# Mutating a minibinder against DNA primase

Target, DNA primase: MSNEWLALAQQLPVGGHAKHPHYCGDGRPLVVFHNETKWSAYCHRCGNFPPVFKPLPTLQERVEAAERERQVEQAVAVDTRPPQPAVYDMAEWPLEARVWLFKAGLSHDEVSRSGAYFHPPTRRVVFPVFEDGRLTFWQARRIFGTTAAKYLSQPGGRESTLPLFGGGSSIVLVEDLLSAYKIGTAGCKSLCLMGTKLLPIARAYLIKNPQPVGIWLDPDGPGRNAAAEIKNQLLMFGIESFDICTERDPKFHSKSEIRNVIGRIPVANDAKSEGLRQAASSGELASIGSTDRDHHHGLR

Starting binder, 75 residues: MTKFERMAELVLDDDDTGSIPDFHDVLQSMLGDGVSPEEIIAEARAIFERHPGLSPDAIEDNLDFVAFVIDAILS

Modelled complex:
Amino acid sequence: MSNEWLALAQQLPVGGHAKHPHYCGDGRPLVVFHNETKWSAYCHRCGNFPPVFKPLPTLQERVEAAERERQVEQAVAVDTRPPQPAVYDMAEWPLEARVWLFKAGLSHDEVSRSGAYFHPPTRRVVFPVFEDGRLTFWQARRIFGTTAAKYLSQPGGRESTLPLFGGGSSIVLVEDLLSAYKIGTAGCKSLCLMGTKLLPIARAYLIKNPQPVGIWLDPDGPGRNAAAEIKNQLLMFGIESFDICTERDPKFHSKSEIRNVIGRIPVANDAKSEGLRQAASSGELASIGSTDRDHHHGLR
Amino acid sequence: MTKFERMAELVLDDDDTGSIPDFHDVLQSMLGDGVSPEEIIAEARAIFERHPGLSPDAIEDNLDFVAFVIDAILS
Repeated sequence: MSNEWLALAQQLPVGGHAKHPHYCGDGRPLVVFHNETKWSAYCHRCGNFPPVFKPLPTLQERVEAAERERQVEQAVAVDTRPPQPAVYDMAEWPLEARVWLFKAGLSHDEVSRSGAYFHPPTRRVVFPVFEDGRLTFWQARRIFGTTAAKYLSQPGGRESTLPLFGGGSSIVLVEDLLSAYKIGTAGCKSLCLMGTKLLPIARAYLIKNPQPVGIWLDPDGPGRNAAAEIKNQLLMFGIESFDICTERDPKFHSKSEIRNVIGRIPVANDAKSEGLRQAASSGELASIGSTDRDHHHGLR
Repeated sequence: MTKFERMAELVLDDDDTGSIPDFHDVLQSMLGDGVSPEEIIAEARAIFERHPGLSPDAIEDNLDFVAFVIDAILS
């Protein structure tokens, strides 16, 4: 019955919180929250209060909102230009969008350097790809809900872009831009496939620029099947590659783990030094597996 | 399962589309129950240290993530 905190929570923008005095004592022990579906609060001394859920929208309101969302999503999907407006200041992003990037272990500066921004009309984070300082591709990732496509990509752009990040003596292939960027921040070289297929532009790059190749796709069924297919395709062009299968997606590994995993990729075409010799900075080949994660008897 | 265990499960859930709002709710619930940030971190550490697939560096990154979200909620 007593919801004295509710008015304070309702004054916040969605995703906001604030500290307030409470009658139970000194200081500002009352913390109020405004979430997308509810208002909530707790007091350090009094404990949790029952949340107040927002009223459900009417059927007509839901239909109209869904139609507006669908129209905006369609406009983004057919436009080759990056979605506008762009919100670069992360302090103005919804918390969920910031958390998504920080869960991958990226710092504020690393996010800023990526050129990523929030697109409010679709509630997506847009990740740009630059080649020689020029924008060549963009991809907008869904942050909220599950009914819209997870990604909206620049139409036709995947076949003409080569999303490379970082540098190093080996190159690792990954499915998504965030994983590729994260690996780059660890000081390793990555190429994003923007999916599970080795497109002609990426294949041509690997043929023209021989390096030891790791294949580090997501550890789900499609990813494991794709890794086997990519390995077979590369072998047809004389490129040995090593399947890296981990319990989690690449982006959820620490930078130290990333360096360790990638440092164990053997030097494929230098047979004089490849055998059982390990690179100076790493010591072990990551065990190749079938489509299922399978490493040699060591840990990992 | 405890709220600490649910929190840890959500950190390790690679399908982050649904897990981030739920993680936020679990943290708010624990803070509302009077669980301190320090206790949340200590319990999360204990759970992550028992997890067979996490390296020490991954554990620290996961704890930094938990701390970041707690700080974002409280600041």

The starting binder laid its second and fourth helices across a target helix bearing Leu95, Val99, Trp100 and Phe102, and reached strands bearing Phe33 and Tyr42. An acidic binder loop faced target Arg141 and Arg248. All structures and binding effects here were computed and would need confirming by experiment.

Each variant was built from and compared with the working design, the best so far.

## 1. Asp57 to Ala

Mutating Asp57 to Ala gave a poorer predicted binder. The aspartate, in helix 4, had hydrogen-bonded to target Ser256, which a methyl group cannot do. That may explain the setback, although the variant could not be placed reliably on the target.

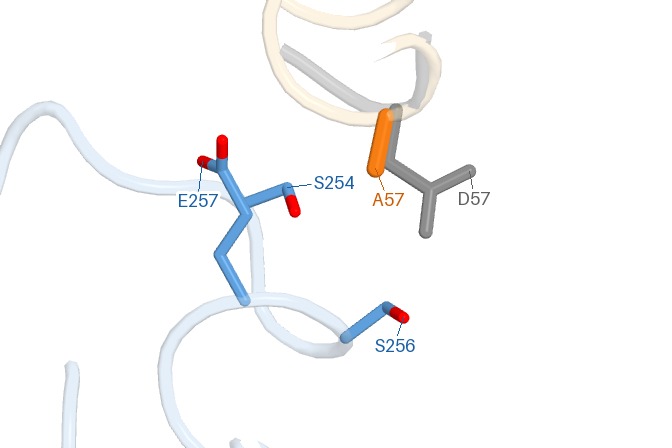
Asp57 to Ala overlaid on the earlier pose, with the old side chain gray, the new one orange, and target Ser254, Ser256 and Glu257 blue. In every panel, a dashed line is a polar contact in that particular model; the description keeps to bonds found in a majority of the models.

## 2. Positions 31, 33 and 73

Leu31 to Pro, Asp33 to Ser and Ile73 to Leu were jointly disfavored by the calculation. Leu31 had rested against target Tyr42, and Ile73 against target Phe33, while Asp33 only grazed the target. No dependable complex emerged. Proline may have distorted helix 2, but its effect was not isolated.

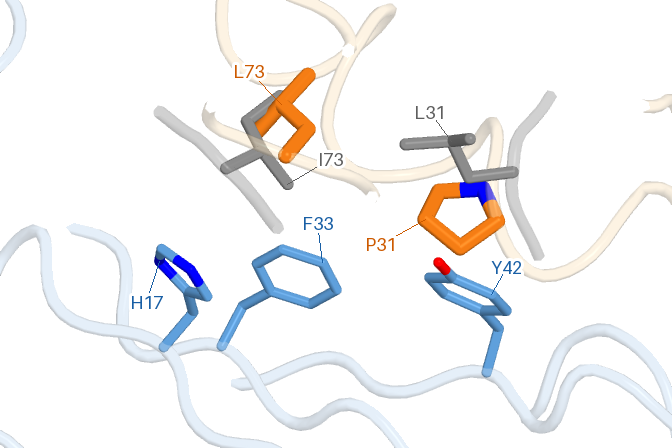
Ile73 to Leu and Leu31 to Pro overlaid on the earlier pose, with target His17, Phe33 and Tyr42.

## 3. Asn62 to Arg

Changing Asn62 to Arg weakened predicted binding. This helix 4 asparagine had brushed target Arg248, so repulsion between arginines is plausible, but the new pose was too uncertain to tell.

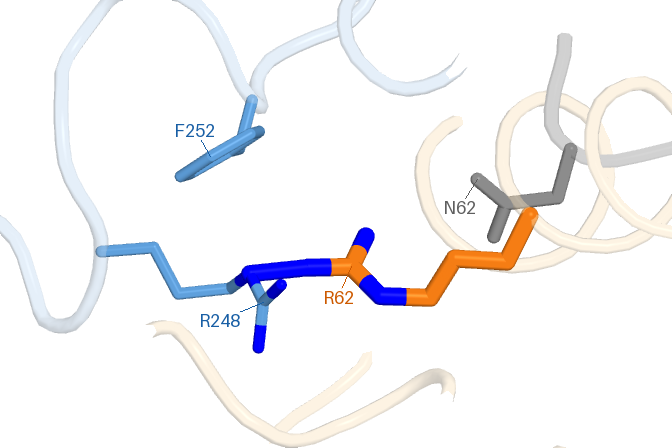
Asn62 to Arg, with target Arg248 and Phe252.

## 4. Ser19 to Gln

Ser19 to Gln left the prediction about level and was not kept. The serine, in helix 2, scarcely reached target Lys103, and glutamine found no lasting partner, suggesting a peripheral position.

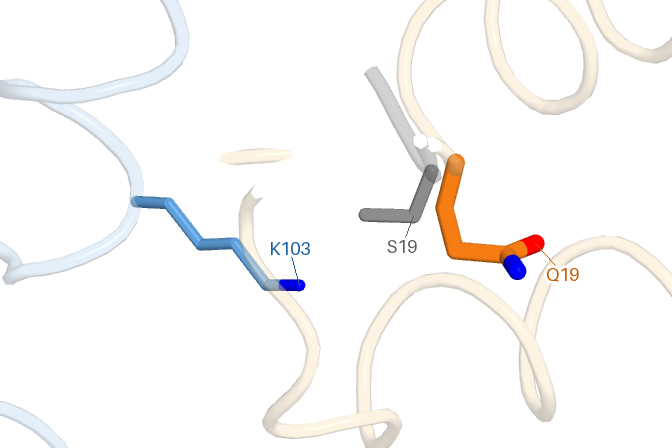
Ser19 to Gln, with target Lys103.

## 5. Positions 13 and 17

Asp13 to Ser with Thr17 to Ile made a far better predicted binder, which became the working design. Both lay in the acidic loop. Residue 13 retained its backbone hydrogen bond to target Lys103 while shedding a charge. Where Thr17 had only skimmed the surface, isoleucine packed against target Trp100 and Ile143.

Nearby, binder Asp16 gained packing with target Phe252, though contacts with target Arg248 were lost. Burying nonpolar surface at 17 is an attractive explanation, but neither mutation was tested alone.

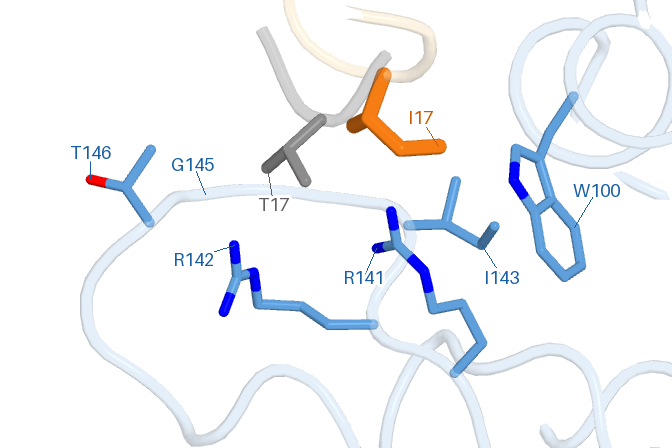
Thr17 to Ile, with target Trp100, Arg141 and Ile143.

## 6. Positions 17, 33 and 58

Combining Ile17 to Tyr, Asp33 to Pro and Ala58 to Gly was strongly disfavored by the calculation. With no trustworthy pose, the cause remained open. Tyrosine may have been too large for isoleucine's place against target Trp100 and Ile143. Proline could not reproduce Asp33's side-chain hydrogen bond to target Asn48, and both proline and glycine tend to destabilize helices.

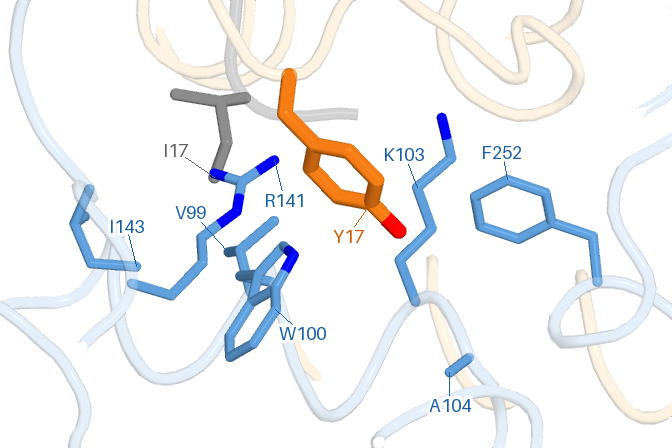
Ile17 to Tyr, with target Trp100, Lys103 and Ile143.

## 7. Positions 24, 31 and 68

With His24 to Trp, Leu31 to Phe and Phe68 to Trp, the variant was a poorer predicted binder. The larger residues still met target Leu95, Tyr42 and Phe102, respectively, but position 24 lost target Phe33 and position 68 lost target Arg98. Extra aromatic bulk brought no new partners.

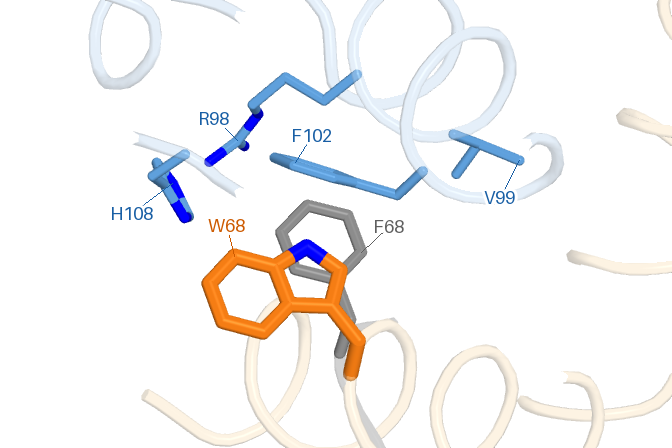
Phe68 to Trp, with target Arg98, Val99 and Phe102.

## 8. Positions 13, 25 and 32

Ser13 to Val, Asp25 to Ala and Gly32 to Ser produced a far poorer predicted binder. Its placement was unresolved. Alanine removed the charge behind Asp25's salt bridge to target Lys38. Serine may also have crowded glycine's spot near target Tyr42 and Asn48, or valine disturbed the loop bonded to target Lys103.

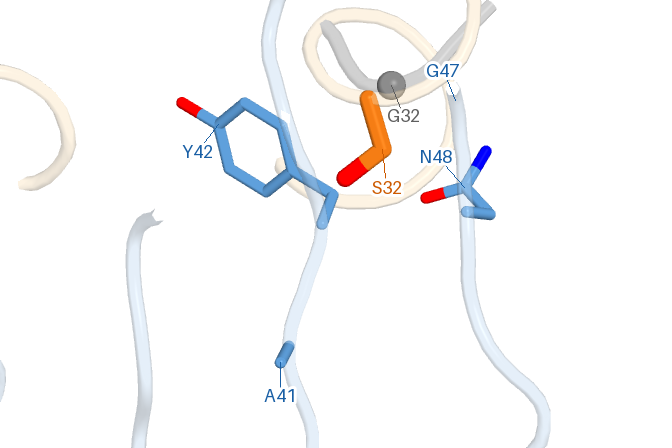
Gly32 to Ser overlaid on the earlier pose, with target Tyr42, Gly47 and Asn48.

## 9. His24 to Leu

On its own, His24 to Leu was strongly favored by the calculation and was carried forward. Histidine, in helix 2, had lain against target Phe33 and Leu95, whereas leucine leaned on target Glu96. That shift alone hardly explains so large a gain. Leucine favors helices and is easier to bury than a polar ring, and either property may have helped.

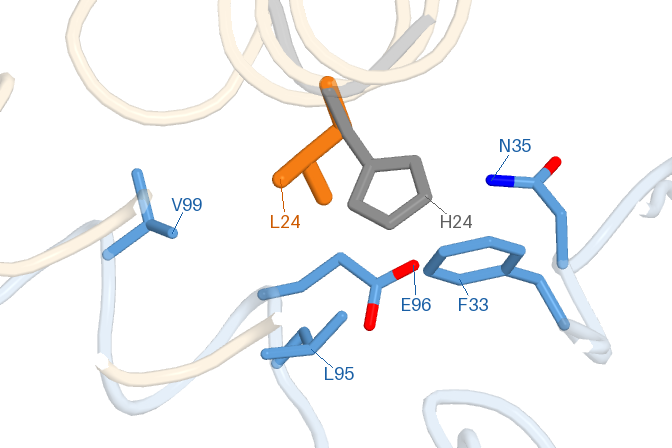
His24 to Leu, with target Phe33, Leu95 and Glu96.

## 10. Positions 28, 33 and 68

Gln28 to Asn, Asp33 to Ser and Phe68 to Arg yielded a better predicted binder, and all three entered the working design. The shorter amide at 28 stayed against target Phe33 and exchanged a hydrogen bond to target Ser40 for bonding and packing with target Tyr42. Ser33 preserved the hydrogen bond to target Asn48.

Arg68 still lay along target Phe102 and added a hydrogen bond to the backbone of target Leu106, as suits a long aliphatic stem with a polar tip. The gain could not be assigned to any one mutation.

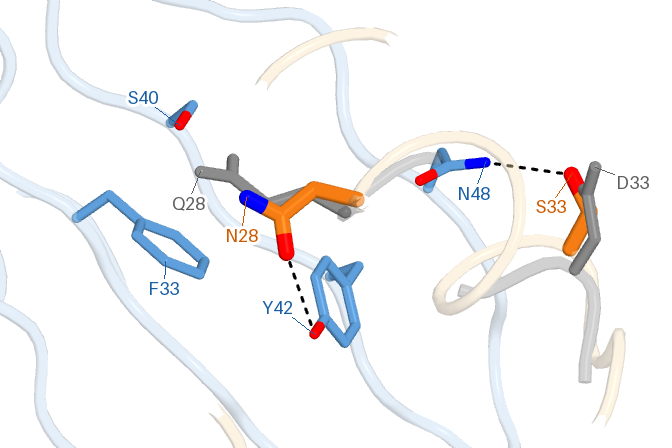
Gln28 to Asn and Asp33 to Ser, with target Phe33, Ser40, Tyr42 and Asn48.

## 11. Asn28 to Gln

Reverting Asn28 to Gln made little difference to the prediction, so asparagine stayed. Glutamine packed against the same target rings and hydrogen-bonded to target Ser40 instead of Tyr42. The preceding gain therefore probably owed little to position 28.

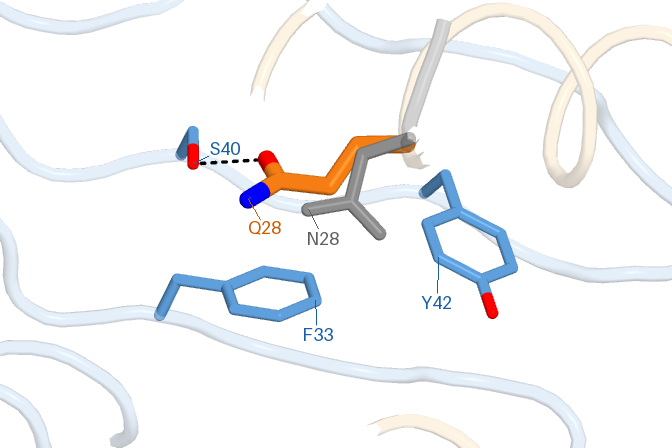
Asn28 to Gln, with target Phe33, Ser40 and Tyr42.

## 12. Positions 20, 57 and 61

The set Ile20 to Leu, Asp57 to Glu and Asp61 to Glu was disfavored by the calculation. Leu20 kept isoleucine's target partners, Glu96, Val99 and Trp100. Glu57 touched target Ser256 but lost the hydrogen bond, while Glu61 gained contacts, including a salt bridge to target Lys182. The lost bond, or a subtly worse fit at 20, may have outweighed those additions.

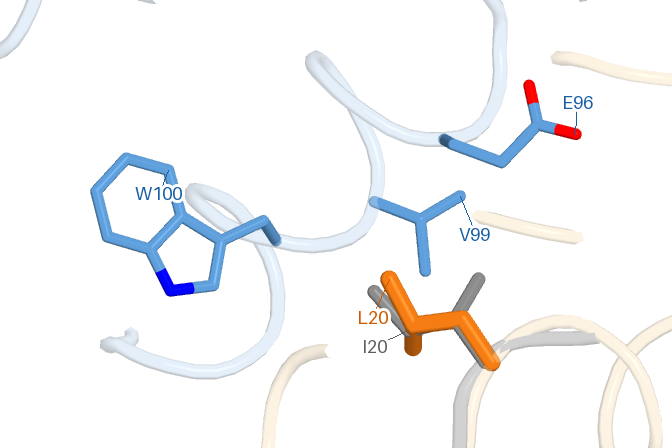
Ile20 to Leu, with target Glu96, Val99 and Trp100.

## 13. Positions 29 and 68

Ser29 to Asn plus Arg68 to Lys was roughly neutral in the calculation and was not adopted. Residue 29 bonded to target Asn48 through its backbone with either side chain. Lysine, also long and positive, reproduced arginine's contacts with target Phe102 and Leu106.

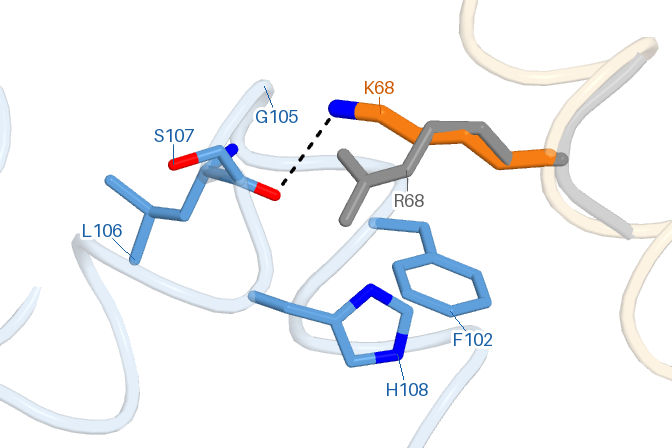
Arg68 to Lys, with target Phe102 and Leu106.

## 14. Ser33 to Thr

After mutation of Ser33 to Thr, predicted binding hardly moved, and serine was retained. The hydrogen bond to target Asn48 faded to a glancing contact, while binder Leu12 gained a backbone bond to target Arg248. Either the lost bond mattered little or the two changes offset each other.

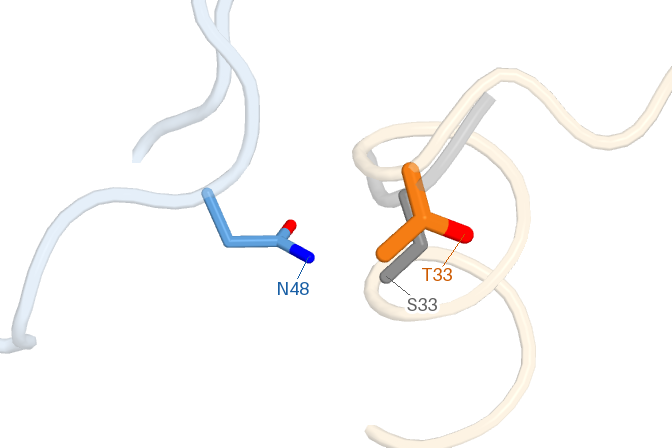
Ser33 to Thr, with target Asn48.

## 15. Positions 19, 28 and 75

Ser19 to Thr, Asn28 to Glu and Ser75 to Gly gave a comparable predicted binder, leaving the working design unchanged. Positions 19 and 75 remained marginal. Glu28 kept the packing against target Phe33 and Tyr42, with hydrogen bonds now to target Ser40 and the Ala41 backbone.

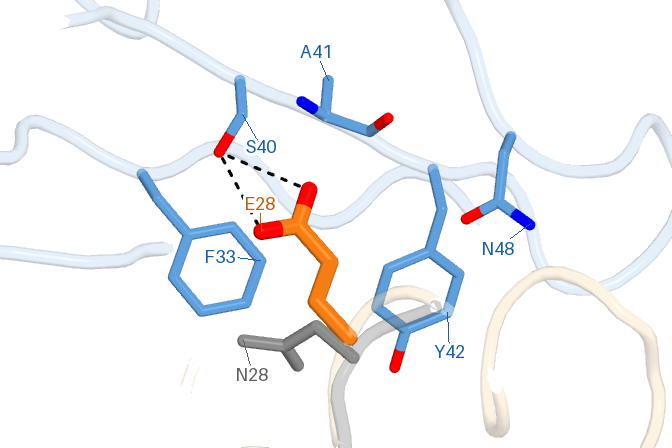
Asn28 to Glu, with target Phe33, Ser40, Ala41 and Tyr42.

## What the predictions favored

The best design was variant 10, a far better predicted binder than the start. It carried Asp13 to Ser, Thr17 to Ile, His24 to Leu, Gln28 to Asn, Asp33 to Ser and Phe68 to Arg.

Final binder: MTKFERMAELVLSDDDIGSIPDFLDVLNSMLGSGVSPEEIIAEARAIFERHPGLSPDAIEDNLDFVARVIDAILS

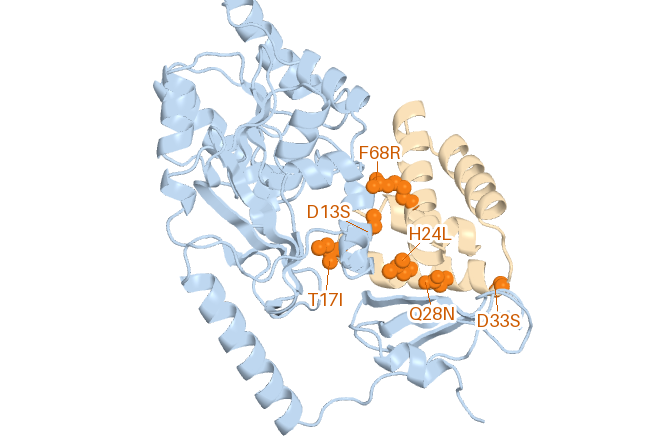
The final complex, with the target pale blue, the binder pale orange and mutated side chains as orange spheres.

The predictions favored a nonpolar center: binder Ile17 against target Trp100 and Ile143, with binder Ile20, Leu24, Phe65 and Val69 covering the target helix. Leucine at 24 had the clearest individual support. Around this center, the favored design held aspartates at 16, 25 and 57, paired with target Arg141, Lys38 and Ser256, respectively. Position 68 accepted Arg or Lys, and position 28 accepted Asn, Gln or Glu.

The calculations argued against alanine at 57 and arginine at 62. Less certainly, because these came in combinations, they disfavored prolines in helix 2, larger aromatics at 17, 24, 31 and 68, and loss of the acid at 25.